Scientist: One residue stands out at this site: a loop glutamate wedged between two aspartates. It belongs to our target, a bacterial GCN5-related N-acetyltransferase, and the binder is a nanobody.

The target sequence is: MKVVEQVWENFLISTDPRKLNVGAIHHFLCYHSSWSKGIPLDRVQKSIDQSLNFGVYDEDRQIGFARIISDYSTIAYLGDVYLLDEYRGKGISKRMMDTILGHPELQGLRRWILLTNTAEWLYEKYGFVKVPHPEWYMEKFNSKVYERES

The starting nanobody is: EVQLLESGGGEVQPGGSLRLSCAASGFTFSKNPVSWYRQAPGKQREWVSTIYIRGRTKYAESVKGRFTISRDNAKNTLYLQMSSLRAEDTAVYYCAKRARSGYVYYIRGQLPYYWGQGTLVTVKP

Co-folded model of the target and the binder:
């Protein structure tokens, strides 16, 4: 329903689902991400349909993405964050975090969760820390979920 | 203050051509994407075309190949060259720009745009 946008120079960050290039997002997640290799298009589409999505655009080109799973009341999971390499070093990641964390529907949450291998330095600037009690965390992980003929 | 003033509308026979203009002021024209929208009687306003800062263009499928958007940054003017006009192209045509840069929060369906007054295009049956 509600749309949040940030605009500067030729760049746009938008939660408008009509602007999303699902094919481009799928291409990146399936072939270029380390965390979603092999993900089918229909799984990407379904995940987008059930999430709050932030598209990042250079004019009409989608150059980045972020996805929030949340009840908008207690918790948010931030995932599928990417920015195309040629757009790094331009302050865009800061704009993304400002827009995501400033989203009016995501205020007052008890907990934000994300997983990162290489971007700890970015998220720490926004108050994220390594979990203080890793012994409380449990997961059920299926590393082969996107292999064909499950 | 942002002002957008459309002109060039009129009556035309099917298959005819028209060129619409939009004179812009009150903002840095060359640093903003600008668009055409149209509204037929009894219908919602619909997107027609956008020209971006670096000159790339996009078109609604219903007008692709028949309409050409262009801009003259020196004259702060947006154009829409319409050809092969059909009865379904009858509408009031508006030029539009995003209402503000920076952070914007809006309800979907209420576009945060500045609009001109519109110019009527009538394609006779």
């Amino acid at each position: 329903m509600k749309v949040v946008e940030q605009v500067w120079e030729n760049f746009l960050i938008s939660t408008d689902p009509r602007k999303l290039n699902v094919g481009a997002i799928h291409h990146f997640l399936c072939y270029h991400s380390s965390w979603s290799k092999g993900i089918p298009l229909d799984r990407v589409q379904k995940s987008i349909d059930q999430s709050l999505n932030f598209g990042v655009y250079d004019e009409d080109r989608q150059i980045g993405f972020a996805r929030i799973i949340s009840d908008y009341s207690t918790i948010a999971y931030l995932g599928d964050v990417y920015l195309l390499d040629e757009y790094r070093g331009k302050g865009i990641s800061k704009r993304m975090m400002d827009t995501i964390l400033g989203h009016p529907e995501l205020q007052g949450l008890r907990r934000w969760i994300l997983l990162t291998n290489t971007a700890e330095w970015l998220y720490e600037k926004y108050g994220f820390v390594k979990v203080p009690h890793p012994e409380w965390y449990m997961e059920k992980f299926n590393s082969k979920v996107y292999e064909r003929e499950s | 203050e942002v002002q957008l003033l459309e002109s060039g509308g009129g009556e035309v026979q099917p298959g005819g051509s028209l060129r619409l203009s939009c004179a812009a002021s009150g903002f840095t024209f060359s640093k903003n994407p600008v668009s055409w929208y149209r509204q037929a009687p009894g219908k919602q306003r619909e997107w027609v075309s956008t020209i971006y800062i670096r000159g790339r263009t996009k078109y609604a499928e219903s007008v692709k190949g028949r309409f050409t958007i262009s801009r003259d940054n020196a004259k702060n003017t947006l154009y829409l060259q319409m050809s092969s006009l059909r009865a379904e192209d009858t509408a009031v045509y508006y030029c539009a720009k995003r209402a503000r840069s920076g952070y914007v929060y809006y309800i979907r369906g209420q576009l945060p745009y500045y609009w001109g007054q519109g110019t009527l295009v009538t394609v006779k049956p």

How are edits to the nanobody judged?

Colleague: Structures and binding changes alike come from computer prediction, with nothing measured at the bench. Each step is compared with the parent, the best design so far. Numbering runs sequentially along each chain, without an antibody scheme.

Scientist: We begin with R54Y in CDR2. What does the arginine touch?

Colleague: The starting design has no reliable placement on the target, so its contacts are unknown. The edit is predicted to diminish binding. The variant can't be placed either, which leaves the result unexplained.

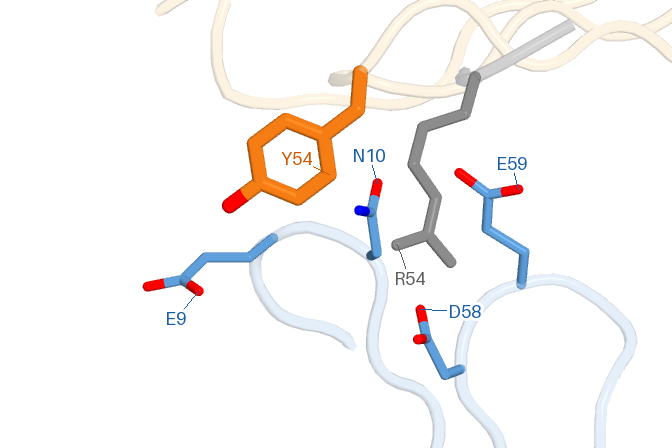
R54Y near target E9, N10, D58 and E59, with the old side chain in gray, the new one in orange and target residues in blue. Here and below, any dashes link polar atoms that lie close in one sampled model; the discussion ignores those that don't recur across predictions.

Scientist: What about Y106F, which removes a hydroxyl in CDR3?

Colleague: The tyrosine's partners are equally uncertain, and the edit is computed to be unfavorable. The hydroxyl may make a useful polar contact, but neither model is dependable enough to show one.

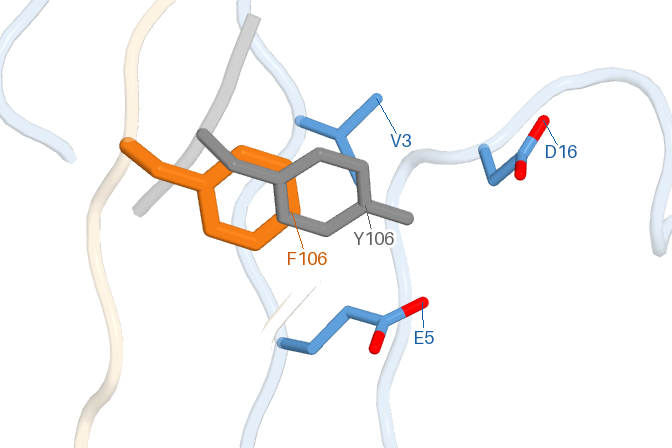
Y106F with target V3, E5 and D16.

Scientist: And R54K, exchanging one positive side chain for another?

Colleague: With the arginine's contacts still unresolved, lysine is predicted to diminish binding. No clear arrangement emerges, though the result suggests that charge alone isn't enough here.

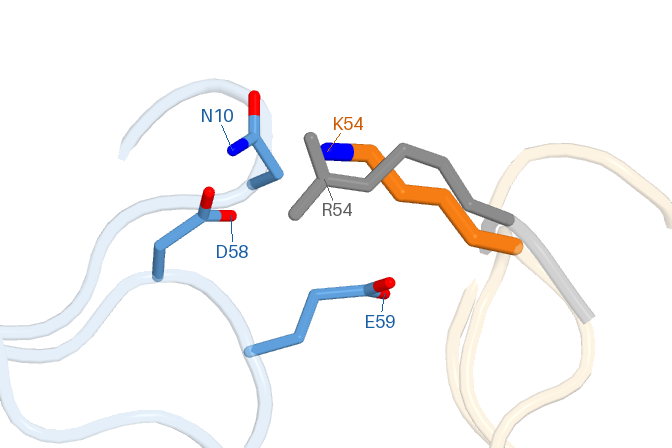
R54K beside target N10, D58 and E59.

Scientist: How does R56T, also in CDR2, fare?

Colleague: This arginine has no assignable partners either. Threonine is predicted to boost binding, and the variant becomes the parent. The complex now has a credible arrangement, with binder T56 against target D60. Charge alone would favor arginine beside an aspartate, so the shorter side chain probably fits better.

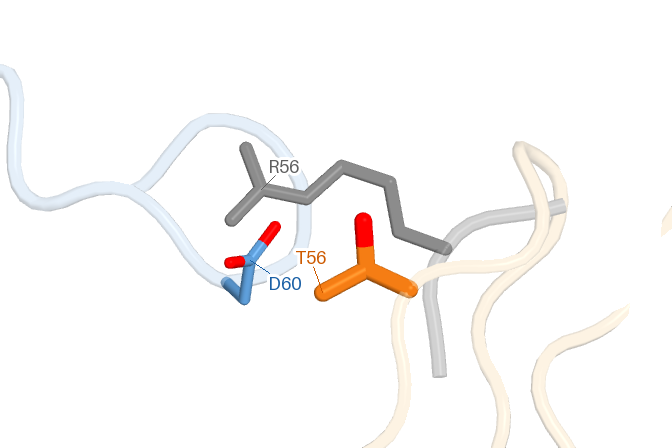
R56T next to target D60.

Scientist: Next is R54Q. What is that arginine doing in this parent?

Colleague: It forms a salt bridge with target D58 and a backbone hydrogen bond to target E59. Glutamine is computed to be strongly unfavorable, and the placement becomes uncertain again. A neutral amide can't replace the salt bridge, which may explain the loss.

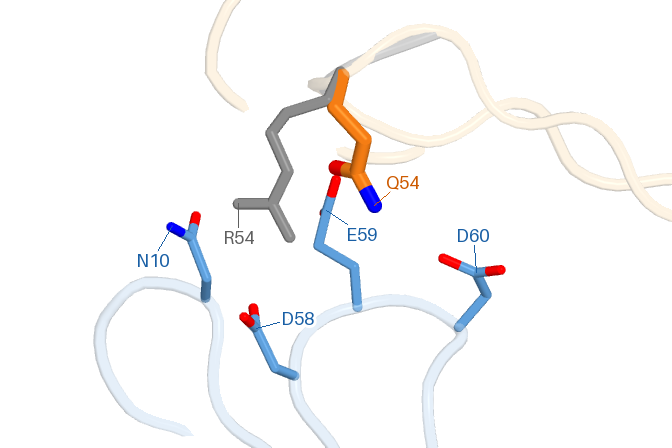
R54Q laid onto the parent's pose, with target N10, D58, E59 and D60.

Scientist: Suppose R54N comes together with K58R?

Colleague: Binder R54 pairs with target D58, while binder K58, also in CDR2, rests on target D60. Together the edits are predicted to diminish binding sharply, leaving no trustworthy contacts. Losing the salt bridge is a plausible cause, but the effect of K58R can't be separated out.

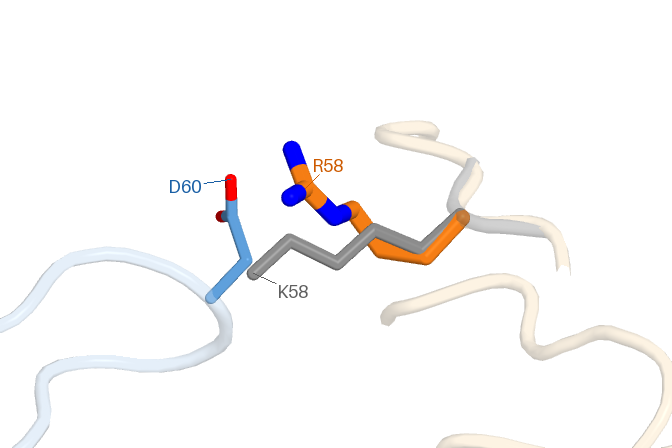
K58R overlaid on the parent's pose beside target D60.

Scientist: Back in CDR3, what happens with G102L?

Colleague: The binder's glycine makes a backbone-to-backbone hydrogen bond with V7, in a target strand. Leucine is computed to be highly unfavorable, and the nanobody has no settled position. With the backbones so close, there may be no room for a side chain.

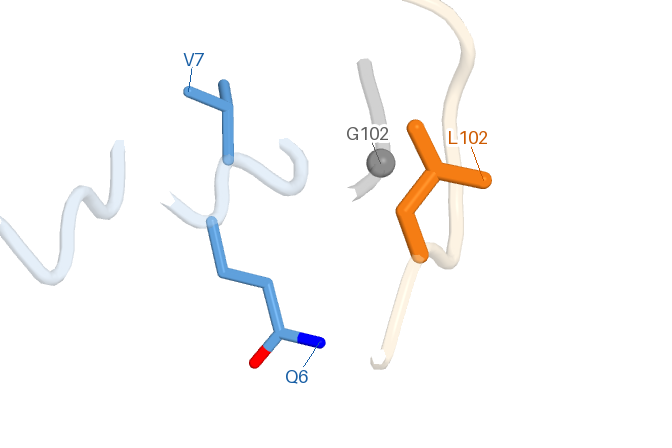
G102L with target Q6 and V7.

Scientist: Further along that loop is R108P. What surrounds the arginine?

Colleague: It lies against target R18, putting two positive charges close together. Proline is predicted to boost binding, so it joins T56 in the parent. It only grazes target M1, K2, V3 and R18. Elsewhere, binder T56 trades its packing against target D60 for a hydrogen bond, and binder V104 settles against target E5. Relief of charge repulsion is the likely reason, and proline may also steady the loop.

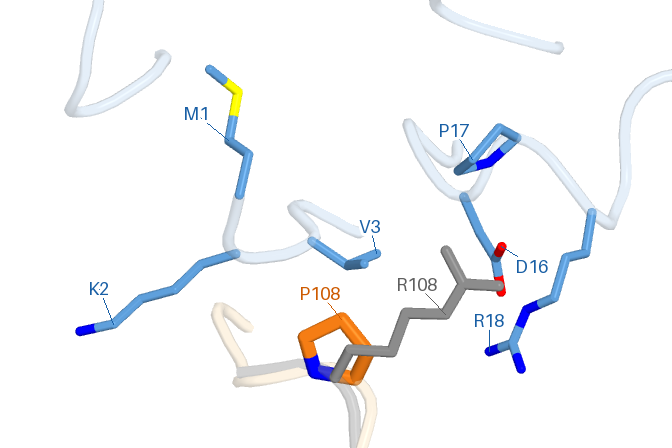
R108P among target M1, K2, V3, D16, P17 and R18.

Scientist: What does Y103E do in CDR3?

Colleague: The tyrosine leans on target V4. A glutamate there is predicted to diminish binding greatly, and its contacts can't be read with confidence. Presumably a charged carboxylate is a poor substitute for an aromatic ring against a nonpolar valine.

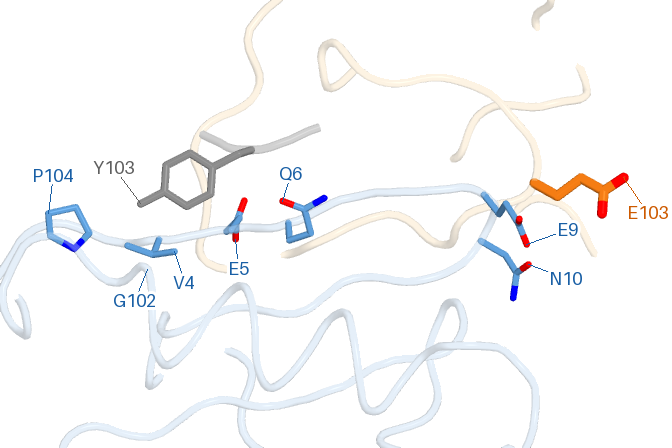
Y103E laid onto the parent's pose, with target residues including V4, Q6 and P104.

Scientist: The next step combines S101F and G102F. What do those residues contact?

Colleague: Binder S101 just brushes target V7, and binder G102 bonds to that valine's backbone. The pair is computed to be very unfavorable, with no convincing placement. Two large rings could crowd the target strand, although neither edit is isolated here.

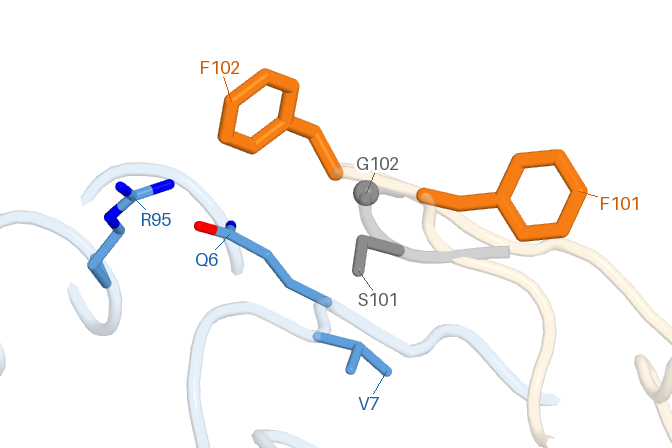
S101F and G102F near target Q6, V7 and R95.

Scientist: How about Y103H, which swaps the ring on target V4 for another ring?

Colleague: Histidine is predicted to diminish binding steeply, and the model no longer defines the interface. It is smaller and more polar than tyrosine, so this position may need a broad, largely nonpolar face.

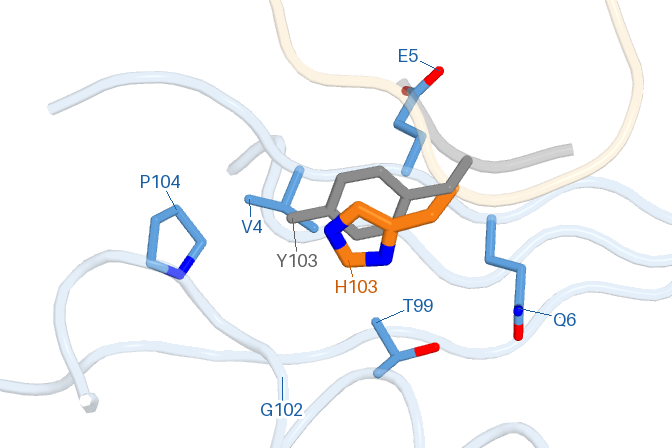
Y103H with target V4, E5, Q6, T99, G102 and P104.

Scientist: And G102A, adding a methyl group where the binder's backbone meets target V7?

Colleague: That is computed to be strongly unfavorable, again without a reliable arrangement. Taken with the leucine result, it suggests that either space is very tight or the loop needs backbone angles that glycine adopts most easily.

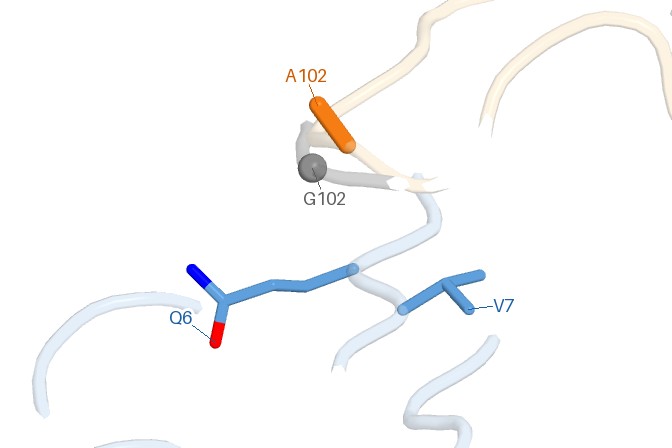
G102A beside target Q6 and V7.

Scientist: In CDR2, what comes of Y52N with K58E?

Colleague: Binder Y52 lies across target E59 and D60, and binder K58 touches that same aspartate. These edits are predicted to diminish binding substantially, and the new contacts are uncertain. Asparagine offers less packing surface, while glutamate brings negative charge to an acidic loop. Either or both could be responsible.

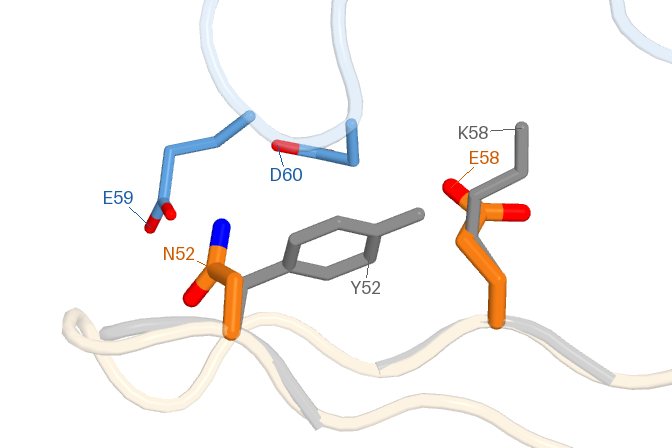
Y52N and K58E superimposed on the parent's pose, with target E59 and D60.

Scientist: Then take Y52H with Y103L, changing the tyrosine on target E59 and D60 and the one on target V4.

Colleague: The combination is computed to be highly unfavorable, and the nanobody can't be positioned with confidence. Both replacements are smaller, so packing may suffer in both loops, but this step can't apportion the loss.

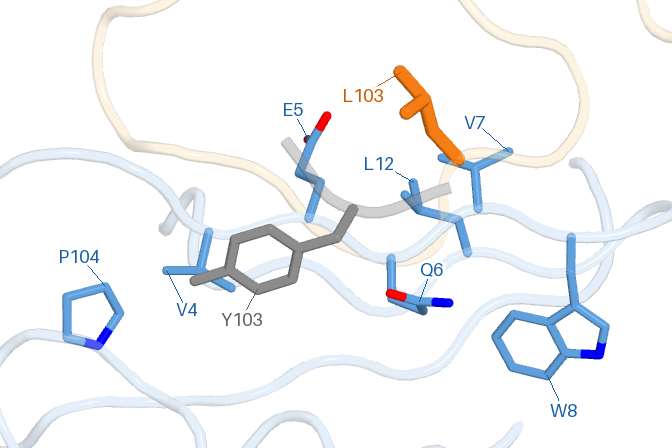
Y103L laid onto the parent's pose, with target residues including V4, Q6, L12 and P104.

Scientist: What about I53W in CDR2?

Colleague: The isoleucine sits against target E59 and makes a backbone hydrogen bond to it. Tryptophan is predicted to diminish binding severely. There is no dependable structure to inspect, but its bulk might push CDR2 away from the acidic loop.

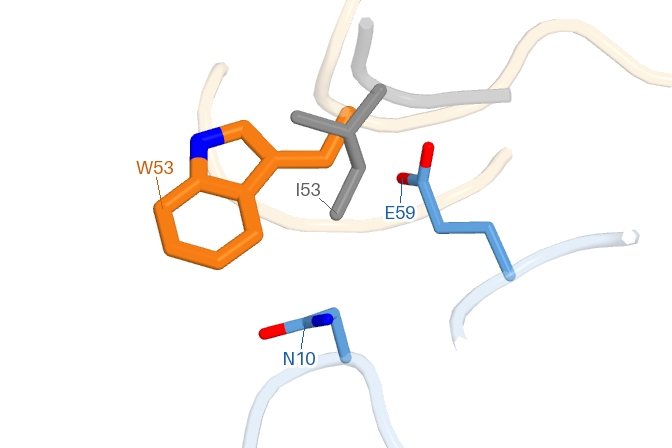
I53W near target N10 and E59.

Scientist: Now T56S in CDR2 with Y105V in CDR3. What do the old residues do?

Colleague: Binder T56 hydrogen-bonds to target D60. Binder Y105 contacts target K2, V4 and P104, and hydrogen-bonds to target E105. The pair is computed to be strongly favorable, and both edits enter the parent.

Binder S56 now hydrogen-bonds to both target E59 and D60, while binder V105 keeps only the contacts with target K2 and V4. Binder S101 also closes onto target V7, and binder R98 is no longer near the like charge of target K19. Some packing is lost, between binder I53 and target E59 and between binder V104 and target E5. Smaller side chains may let both loops seat better, but neither edit can take the credit alone.

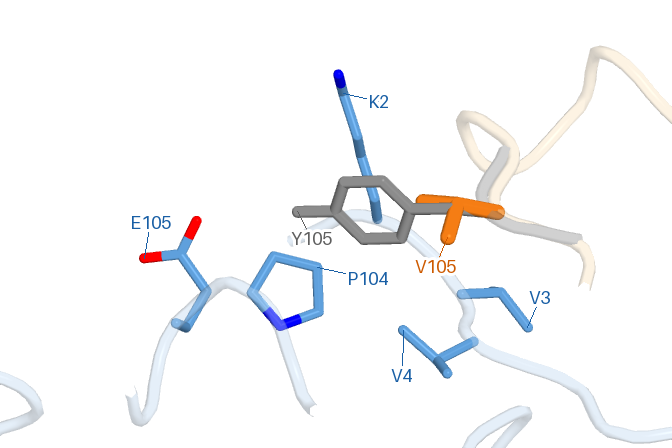
Y105V with target K2, V3, V4, P104 and E105.

Scientist: On that parent, how does R54K with S101P fare?

Colleague: Binder R54 has its salt bridge to target D58, plus packing and a backbone hydrogen bond with target E59. Binder S101 rests on target V7. The edits are predicted to diminish binding, so the parent stays. Lysine keeps the arginine's contacts, whereas proline only skims the valine. That looser contact could matter, but lysine alone was also unfavorable in the starting design, so either edit may contribute.

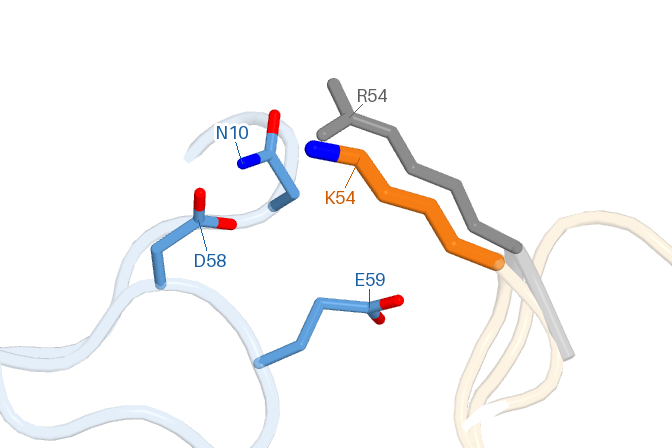
R54K with target N10, D58 and E59.

Scientist: Which design ranks best overall?

Colleague: The one carrying R56S, Y105V and R108P relative to the start. Together they are predicted to boost binding greatly, and the modelled interface is confident.

Its sequence is: EVQLLESGGGEVQPGGSLRLSCAASGFTFSKNPVSWYRQAPGKQREWVSTIYIRGSTKYAESVKGRFTISRDNAKNTLYLQMSSLRAEDTAVYYCAKRARSGYVVYIPGQLPYYWGQGTLVTVKP

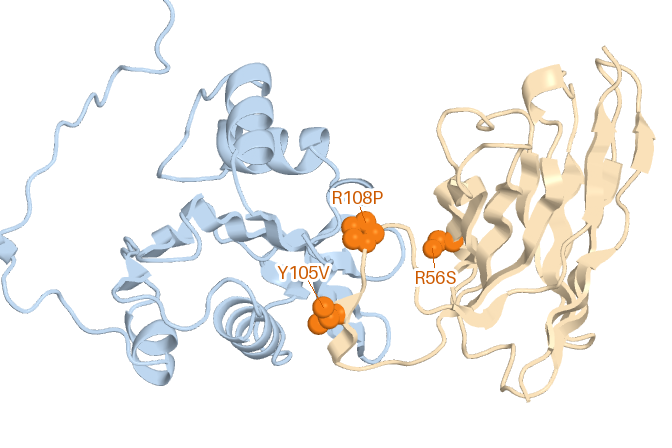
The whole final complex, with the target in pale blue, the binder in pale orange and side chains that differ from the start as orange spheres.

Scientist: So what does this target want from a binder?

Colleague: The predictions favor a grip on two patches. At the target's acidic D58, E59 and D60, CDR2 supplies an arginine at 54 for the salt bridge and a small hydroxyl side chain at 56 for hydrogen bonds. Binder Y52 and K58 pack alongside, and binder I53 adds a backbone hydrogen bond.

Along the target's N-terminal strand, the predictions favor backbone pairing with CDR3: binder G102, V104 and Y106 meet target V7, E5 and V3, respectively. The preferred binder side chains are glycine at 102, tyrosine at 103 against target V4, and tyrosine at 106, which also hydrogen-bonds to target E5. Binder R98 forms a salt bridge with that same glutamate, and the nonpolar binder residues V105, I107 and P108 cover the target's M1, K2 and V4.

The predictions argue against replacing the binder's R54, even with lysine, adding any side chain at 102, shrinking the ring at 103, removing the hydroxyl at 106, or putting tryptophan at 53. They also disfavor arginine at binder position 56, and at 108, where it faces target R18.